The target is Stage III sporulation protein AH from Proteinivorax.

Target sequence: MIHIVIINIKNPTKQVYKDLLAVAFEVCDIFVLVVRKDLDKNDSLNTILQRLEPFLIKSREQSKWPGTTTYGEEPVAKVHYYRTDNAAKDILIQAADSLYKWIQPELPEDLSFLKREKEWLINTSHEKDCLIITNEKAEINNIVNIEGIKTKMEKIEG

Starting binder: MRPPAKYIIEVERELSAEELEEIVARVVDEGRFIEFPVEIRIRREVHEELYRRILSILRRRRPDVENPEISVMNRLIGIGEYHTIVTISLR

Co-folded model of the target and the binder:
């Protein structure tokens, strides 16, 4: 029987944000940033996207990304996939002091993380909702032991 | 920066075609909602046809609006729940 745990994280800011990103970069191999076409009136995101370019794996026009499915006749967003390189982590830490700050026009949307192509951290910034999905006790411990973190957990048996 | 929606409708179940028509018509026909976008939050994951149904209603009721802005998103909110968030702007 596989026990999957969902960890809801409350408003990770400042040092909690930094420590959370450190865990995510250790566990995951990809992070995801979204640029919604309906929110992108000009090239206001050029600086952050240029800084992250060395770590870019692919960019795809999509109607789906971690935690979100959109409906329409055309893809609504450009979804960027990046390697979890420590230099990229430093850029993410410099750009924001909170996970929920990843919102256009100042930043790309919904910073999220994948572990071997599976969604690990799902952040829907506009909803102020951050979930981690894991079946690894060590990962759970590393997250709940972050000083100052506030979490709520649920086991899902599937 | 997107201004927050001034009018939020919360729905606990999937909407019938008639219920959807009434809600969208109220959003469109009540002139006092000039401050768009209007947000409809449905506490259920709804079918992908919702976008097409809303667009069809808007085209019938406001053919004068050439490109209405409609966003329909299923977003994972909380543990194991999907909510549908619809925003409509006729500006």
């Amino acid at each position: 029987m596989i026990h999957i745990v969902i960890i809801n994280i409350k408003n990770p800011t400042k040092q909690v944000y930094k420590d959370l990103l450190a865990v995510a970069f250790e566990v995951c191999d990809i992070f995801v940033l979204v640029v919604r076409k309906d929110l992108d009136k000009n090239d206001s995101l050029n600086t952050i996207l240029q800084r992250l370019e060395p770590f870019l794996i692919k960019s795809r026009e999509q109607s789906k990304w971690p935690g979100t499915t959109t409906y329409g006749e055309e893809p609504v967003a450009k979804v960027h996939y990046y390697r979890t390189d420590n230099a990229a982590k430093d850029i993410l830490i410099q750009a924001a002091d909170s996970l929920y700050k990843w919102i256009q026009p100042e930043l790309p949307e919904d910073l999220s993380f994948l572990k071997r192509e599976k969604e690990w951290l799902i952040n829907t910034s506009h909803e102020k909702d951050c979930l981690i999905i894991t079946n690894e006790k060590a990962e759970i411990n590393n997250i709940v032991n972050i000083e100052g973190i506030k979490t709520k957990m649920e086991k899902i048996e599937g | 920066m997107r201004p927050p929606a001034k009018y939020i409708i919360e729905v606990e179940r999937e909407l019938s075609a008639e219920e959807l028509e009434e809600i969208v018509a109220r959003v469109v026909d009540e002139g006092r909602f000039i401050e768009f976008p209007v947000e409809i939050r449905i506490r259920r994951e709804v079918h992908e046809e919702l976008y097409r149904r809303i667009l069809s209603i808007l085209r019938r009721r406001r053919p004068d609006v050439e490109n209405p802005e409609i966003s329909v998103m299923n977003r994972l909110i909380g543990i194991g729940e999907y909510h549908t968030i619809v925003t409509i702007s006729l500006r």

Every structure and binding effect described here is a computed prediction, not a measurement.

The first candidate carries Glu10Tyr, on the binder's first strand, where the glutamate has no lasting contact with the target. Predicted binding after Glu10Tyr is stronger, and this design becomes the reference, the one that new mutations are added to and judged against. The tyrosine makes no lasting contact either, but binder Met1 gains a backbone hydrogen bond to target Glu106, and binder Arg2 settles against target Leu39 and Ile103. The benefit seems indirect.

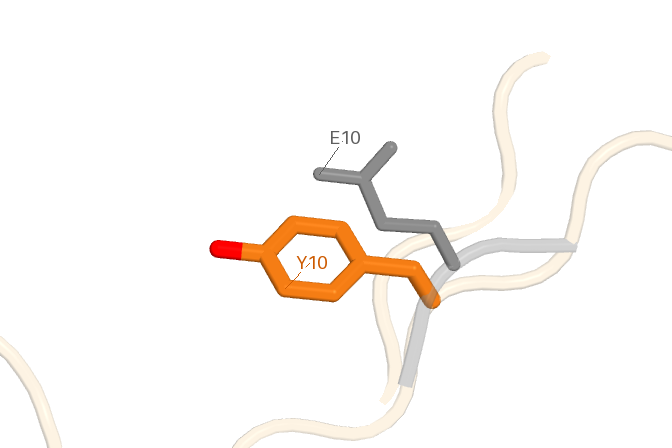
Glu10Tyr, with the old side chain gray and the new one orange; target residues, blue in close-ups, are too distant to appear here. Throughout, dashed lines are the polar contacts of just the one model drawn; the discussion ignores those that don't recur across predictions.

Next is Pro3Val/Val72Leu/Arg75Asp. Binder Pro3, in a loop, grazes target His126. On strand 3, Val72 pairs backbones with target Tyr71, while Arg75 hydrogen-bonds to target Thr68, rests against Thr124 and forms a salt bridge with Asp110. Here's what the trio does: it sharply lowers predicted affinity. No reliable binding arrangement emerges. Placing an aspartate opposite target Asp110 plausibly turns attraction into repulsion, though the other mutations may contribute.

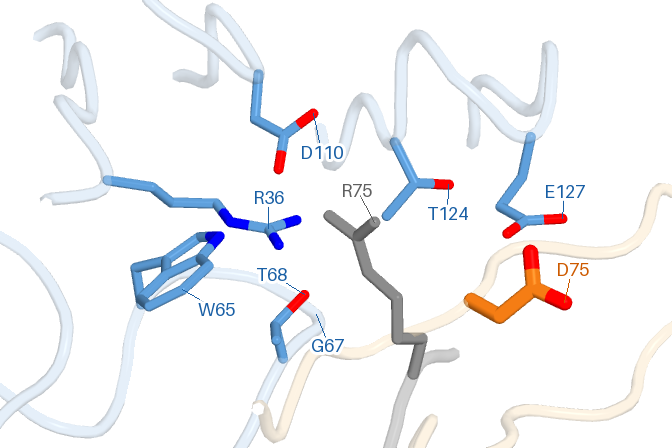
Arg75Asp, overlaid on the reference pose, with target residues including Arg36, Thr68, Asp110 and Thr124.

His47Ser changes a binder loop residue with no persistent target contact. With it, binding holds roughly steady, per the model. The serine only brushes target Tyr71, apparently too lightly to matter, and the reference stays as it is.

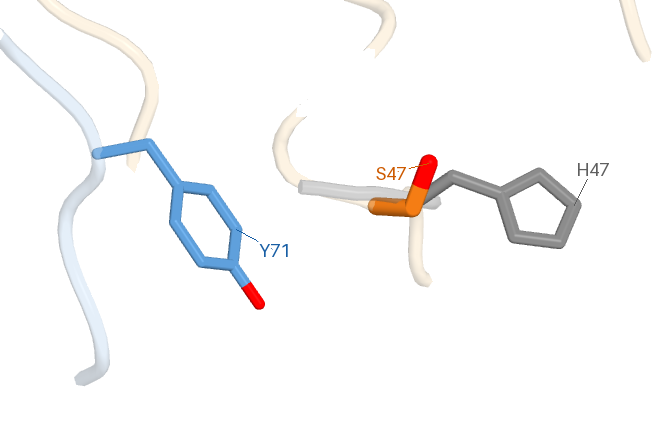
His47Ser beside target Tyr71.

Arg2Lys/Ile79Val alters two binder loops. Arg2 lies against target Leu39, Ile103 and His126, hydrogen-bonds to the Gln104 backbone and forms a salt bridge with Glu109. Binder Ile79 sits against target Ile6 and Glu154. Where these mutations are made, predicted affinity slips. Val79 keeps both partners, but Lys2 holds none of the arginine's, and binder Met1 loses its hydrogen bond. That points tentatively to position 2: lysine keeps the charge but lacks arginine's broad, flat hydrogen-bonding group.

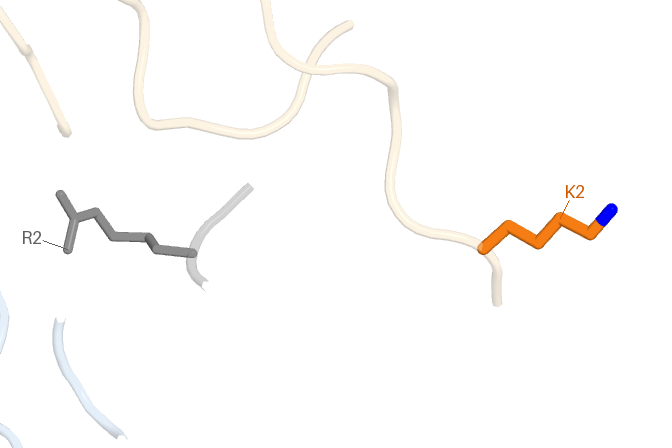
Arg2Lys, with the old binder overlaid on the new pose and no target residue near enough to draw.

Arg41Asn/Glu48Trp/Arg75Tyr replaces three contacting binder residues. Arg41, on strand 2, pairs with target Glu127; Glu48, on helix 2, leans on target Tyr71; and Arg75 pairs with target Asp110. Computed binding after these mutations is far weaker, with no convincing placement on the target. Removing two salt bridges is a likely cost, and the bulky tryptophan may add to it.

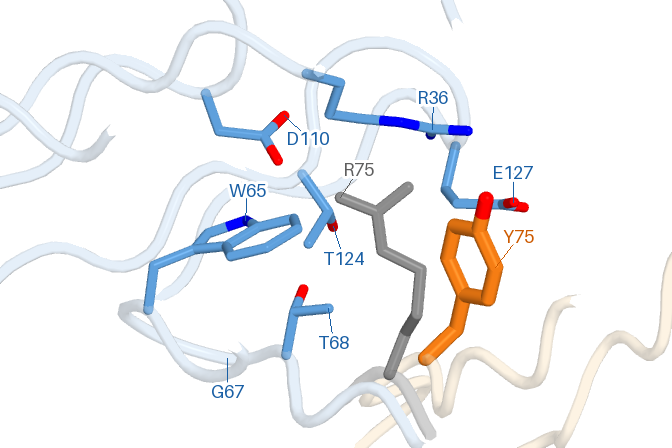
Arg75Tyr, overlaid on the reference pose, with target residues including Thr68, Asp110, Thr124 and Glu127.

Asn74Asp/Glu81Arg changes charges on binder strands 3 and 4. Asn74 pairs backbones with target Thr69, while Glu81 has no regular target partner. Here's what the pair does: it greatly lowers modelled affinity. Asp74 keeps the backbone bond and even adds packing and a hydrogen bond with target Tyr71, but the binder's N-terminus loses contacts with target Ile103, Gln104 and Glu106. The contacts don't clearly explain so large a drop.

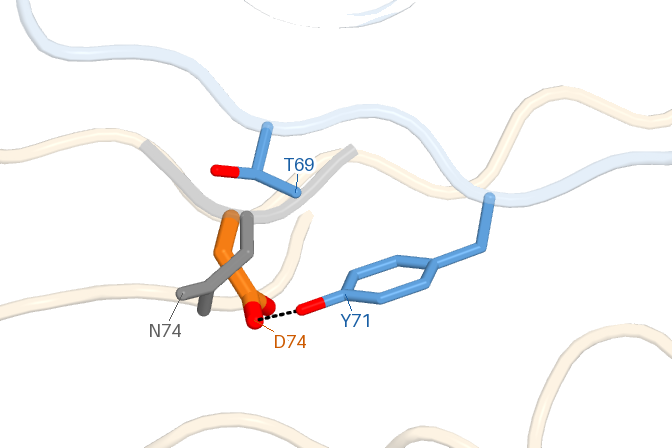
Asn74Asp with target Thr69 and Tyr71.

Arg2Val/Tyr51Arg replaces the binder arginine that pairs with target Glu109, along with a helix 2 tyrosine that lies across target Tyr71, Gly72 and Glu73. With both in place, binding drops steeply, per the model, and the complex becomes uncertain. Valine cannot form the salt bridge, and a flexible arginine probably substitutes poorly for an aromatic ring. Either loss could be responsible.

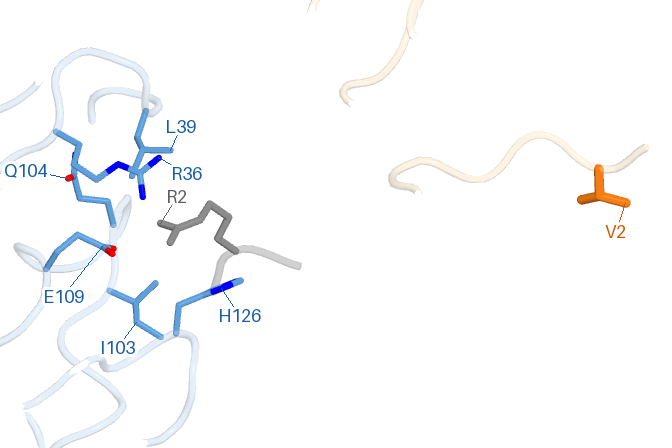
Arg2Val, overlaid on the reference pose, with target residues including Leu39, Ile103, Glu109 and His126.

Asn74Asp/Leu76Tyr falls within binder strand 3. Asn74 pairs backbones with target Thr69, and Leu76 does so with target Gly67 while nestling against Leu131. Where both mutations are made, expected affinity falls a long way, and no dependable pose remains. Tyrosine may be too large for the leucine's spot, but Asn74Asp also appeared in an earlier poor candidate, so the blame is unresolved.

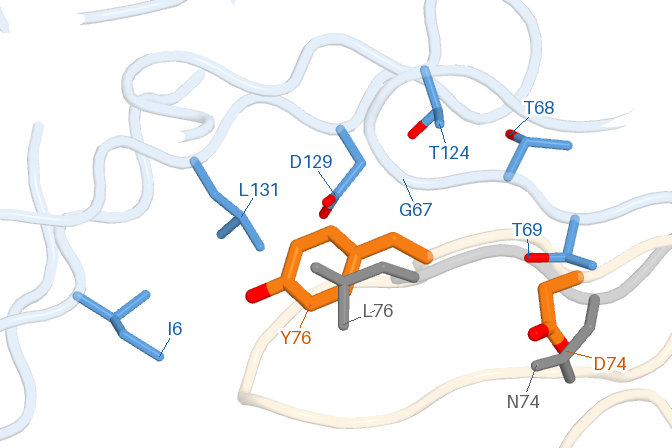
Leu76Tyr and Asn74Asp, overlaid on the reference pose, with target residues including Gly67, Thr69 and Leu131.

Tyr51Gln/Asn74Leu/Arg75Tyr changes binder residues that meet target Tyr71, Thr69 and Asp110, respectively. Predicted binding after this combination is much weaker. The binder cannot be placed with any certainty, perhaps because it gives up the helix's aromatic packing and a salt bridge together.

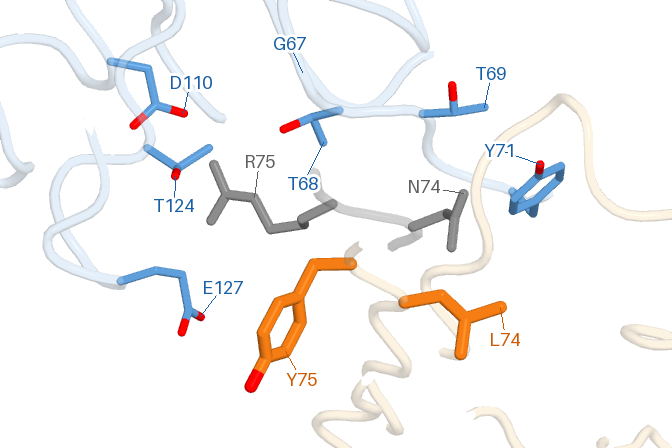
Arg75Tyr and Asn74Leu, overlaid on the reference pose, with target residues including Thr69, Tyr71 and Asp110.

His47Ser/Ile79Pro revisits two binder loop positions: His47, with no stable contact, and Ile79, against target Ile6 and Glu154. Here's what these mutations do: they raise predicted affinity, and both join Glu10Tyr in the reference. Pro79 keeps the isoleucine's partners and also reaches target Ile156. Binder His83 gains packing and a hydrogen bond with target Glu127, although some N-terminal contacts disappear. Since His47Ser alone changed little, proline probably drives the gain, perhaps by stiffening the loop in a shape that suits this largely hydrophobic patch.

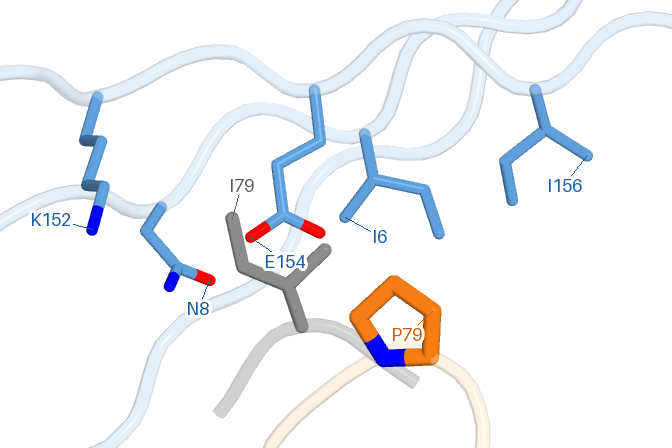
Ile79Pro with target residues including Ile6, Glu154 and Ile156.

Val46His/Ile70Leu works at the interface's fringe. Binder Val46, in a loop, and Ile70, on strand 3, both skim target Tyr71, and Ile70 also skims target Gly72. With these two, binding drops, per the model. His46 makes a backbone hydrogen bond to target Tyr71 and other polar contacts appear, including a salt bridge from binder Arg41 to target Glu127. However, Leu70 has no lasting contact, and binder His83 lets go of Glu127. Those losses may outweigh the additions.

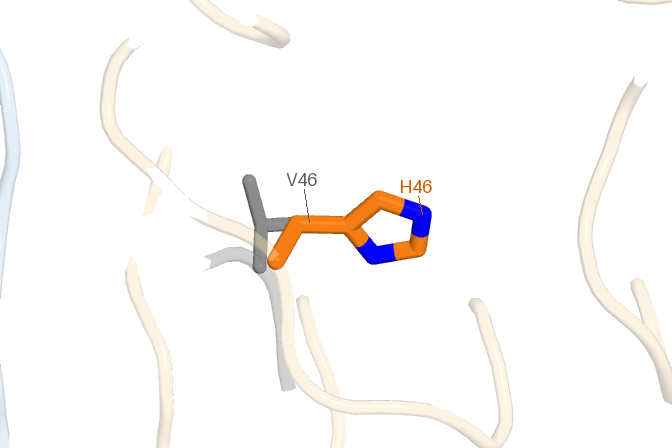
Val46His, with no target residue near enough to draw.

Val72Trp/Gly78Ile/His83Asn spans binder strands 3 and 4. Val72 pairs with target Tyr71, Gly78 lightly meets target Leu131, and His83 hydrogen-bonds to target Glu127. Where all three mutations are made, computed affinity plunges, leaving no trustworthy pose. Two much larger side chains could crowd the pairing strand, while asparagine may fall short of Glu127.

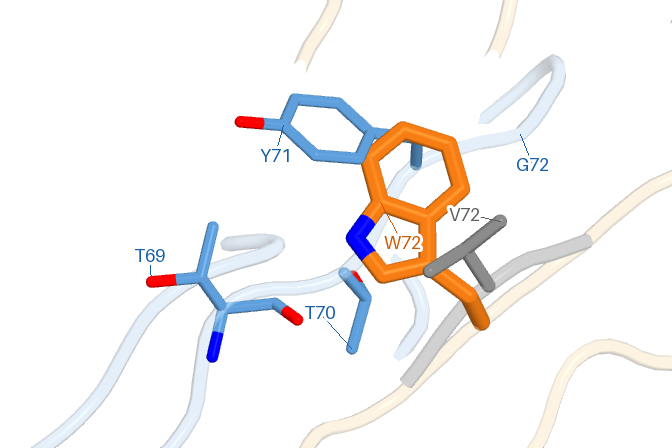
Val72Trp, overlaid on the reference pose, with target Thr69, Thr70, Tyr71 and Gly72.

In Glu12Asp/Met73Phe/Pro79Glu, binder Glu12 is a loop residue without a regular target partner. Met73, on strand 3, fits against target Arg36, Thr68 and Thr70, and Pro79 covers target Ile6, Glu154 and Ile156. Modelled binding after these mutations is far weaker, and the pose is unresolved. A rigid phenyl ring may not fit where flexible methionine does, and the new glutamate could repel target Glu154.

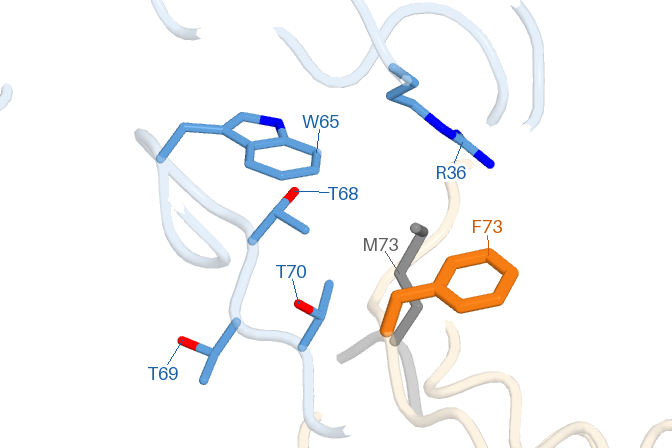
Met73Phe, overlaid on the reference pose, with target residues including Arg36, Trp65, Thr68 and Thr70.

Glu48Ile/Ser71Gly changes two neighbours of target Tyr71: binder Glu48 presses against it from helix 2, and binder Ser71 grazes it from strand 3. Here's what the pair does: it lowers predicted affinity severely, with no well-defined complex. Branched isoleucine may disturb the helix's fit, and glycine may loosen the strand.

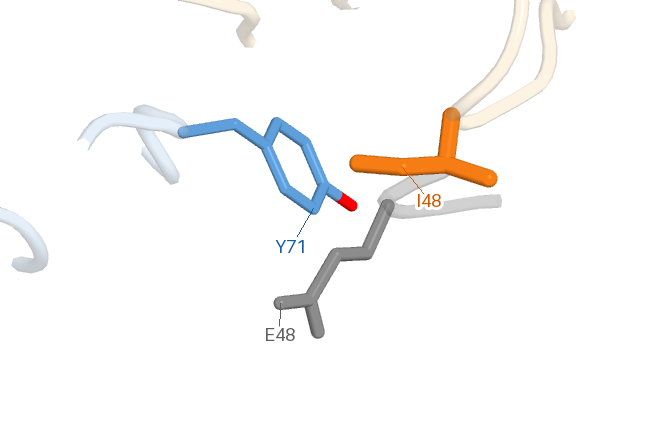
Glu48Ile, overlaid on the reference pose, with target Tyr71.

Pro4Ala/Val11Ile/Glu69Ser changes the binder's opening loop, strand 1 and strand 3. Pro4 and Val11 have no persistent target contacts, while Glu69 sits near the similarly charged target Glu73. Where these mutations are made, predicted affinity climbs, and all three enter the reference. None of the new residues holds a contact with the target. Relief of charge repulsion is a reasonable explanation, though effects of the other two mutations on the binder's fold can't be separated from it.

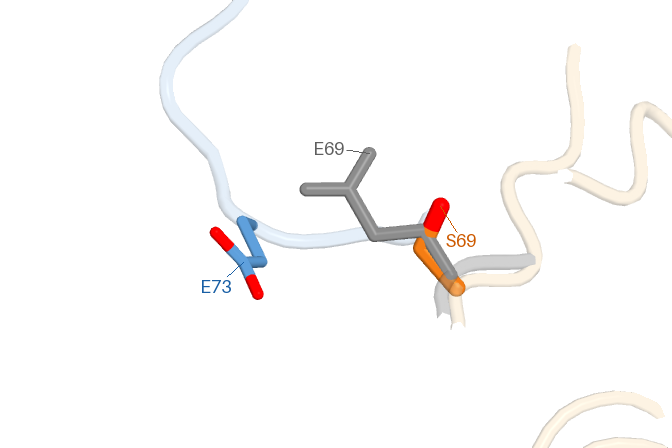
Glu69Ser with target Glu73.

That reference is the best design overall. It carries Pro4Ala/Glu10Tyr/Val11Ile/His47Ser/Glu69Ser/Ile79Pro, has a confidently modelled interface and is predicted to bind far better than the start.

Final binder: MRPAAKYIIYIERELSAEELEEIVARVVDEGRFIEFPVEIRIRREVSEELYRRILSILRRRRPDVENPSISVMNRLIGPGEYHTIVTISLR

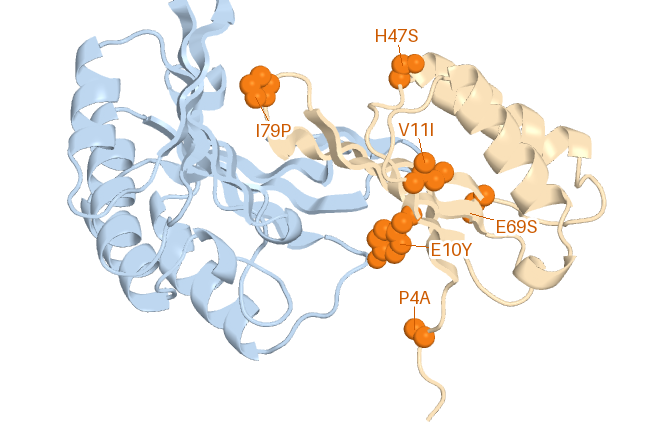
The final complex, with the target pale blue, the binder pale orange and side chains that differ from the start as orange spheres.

So what does this target want? The predictions favor a binder strand running along target residues 67 to 71, with binder Val72, Asn74 and Leu76 pairing backbones with target Tyr71, Thr69 and Gly67. They favor keeping a flexible hydrophobic methionine at binder position 73, against target Trp65, Thr68 and Thr70, and an arginine at 75 to meet target Asp110. Around that strand, binder Glu48 and aromatic Tyr51 cover target Tyr71, Pro79 rests on target Ile6 and Glu154, and Ile77 and the hydrogen-bonding His83 engage target Glu127. A neutral residue at binder position 69 appears preferable to an acidic one.

The predictions disfavor candidates that put bulky aromatics at binder positions 72, 73, 75 or 76, put acids at 74, 75 or 79, or remove the ring at 51. Those mutations all came in combinations, so each is a reason for caution without being an isolated cause.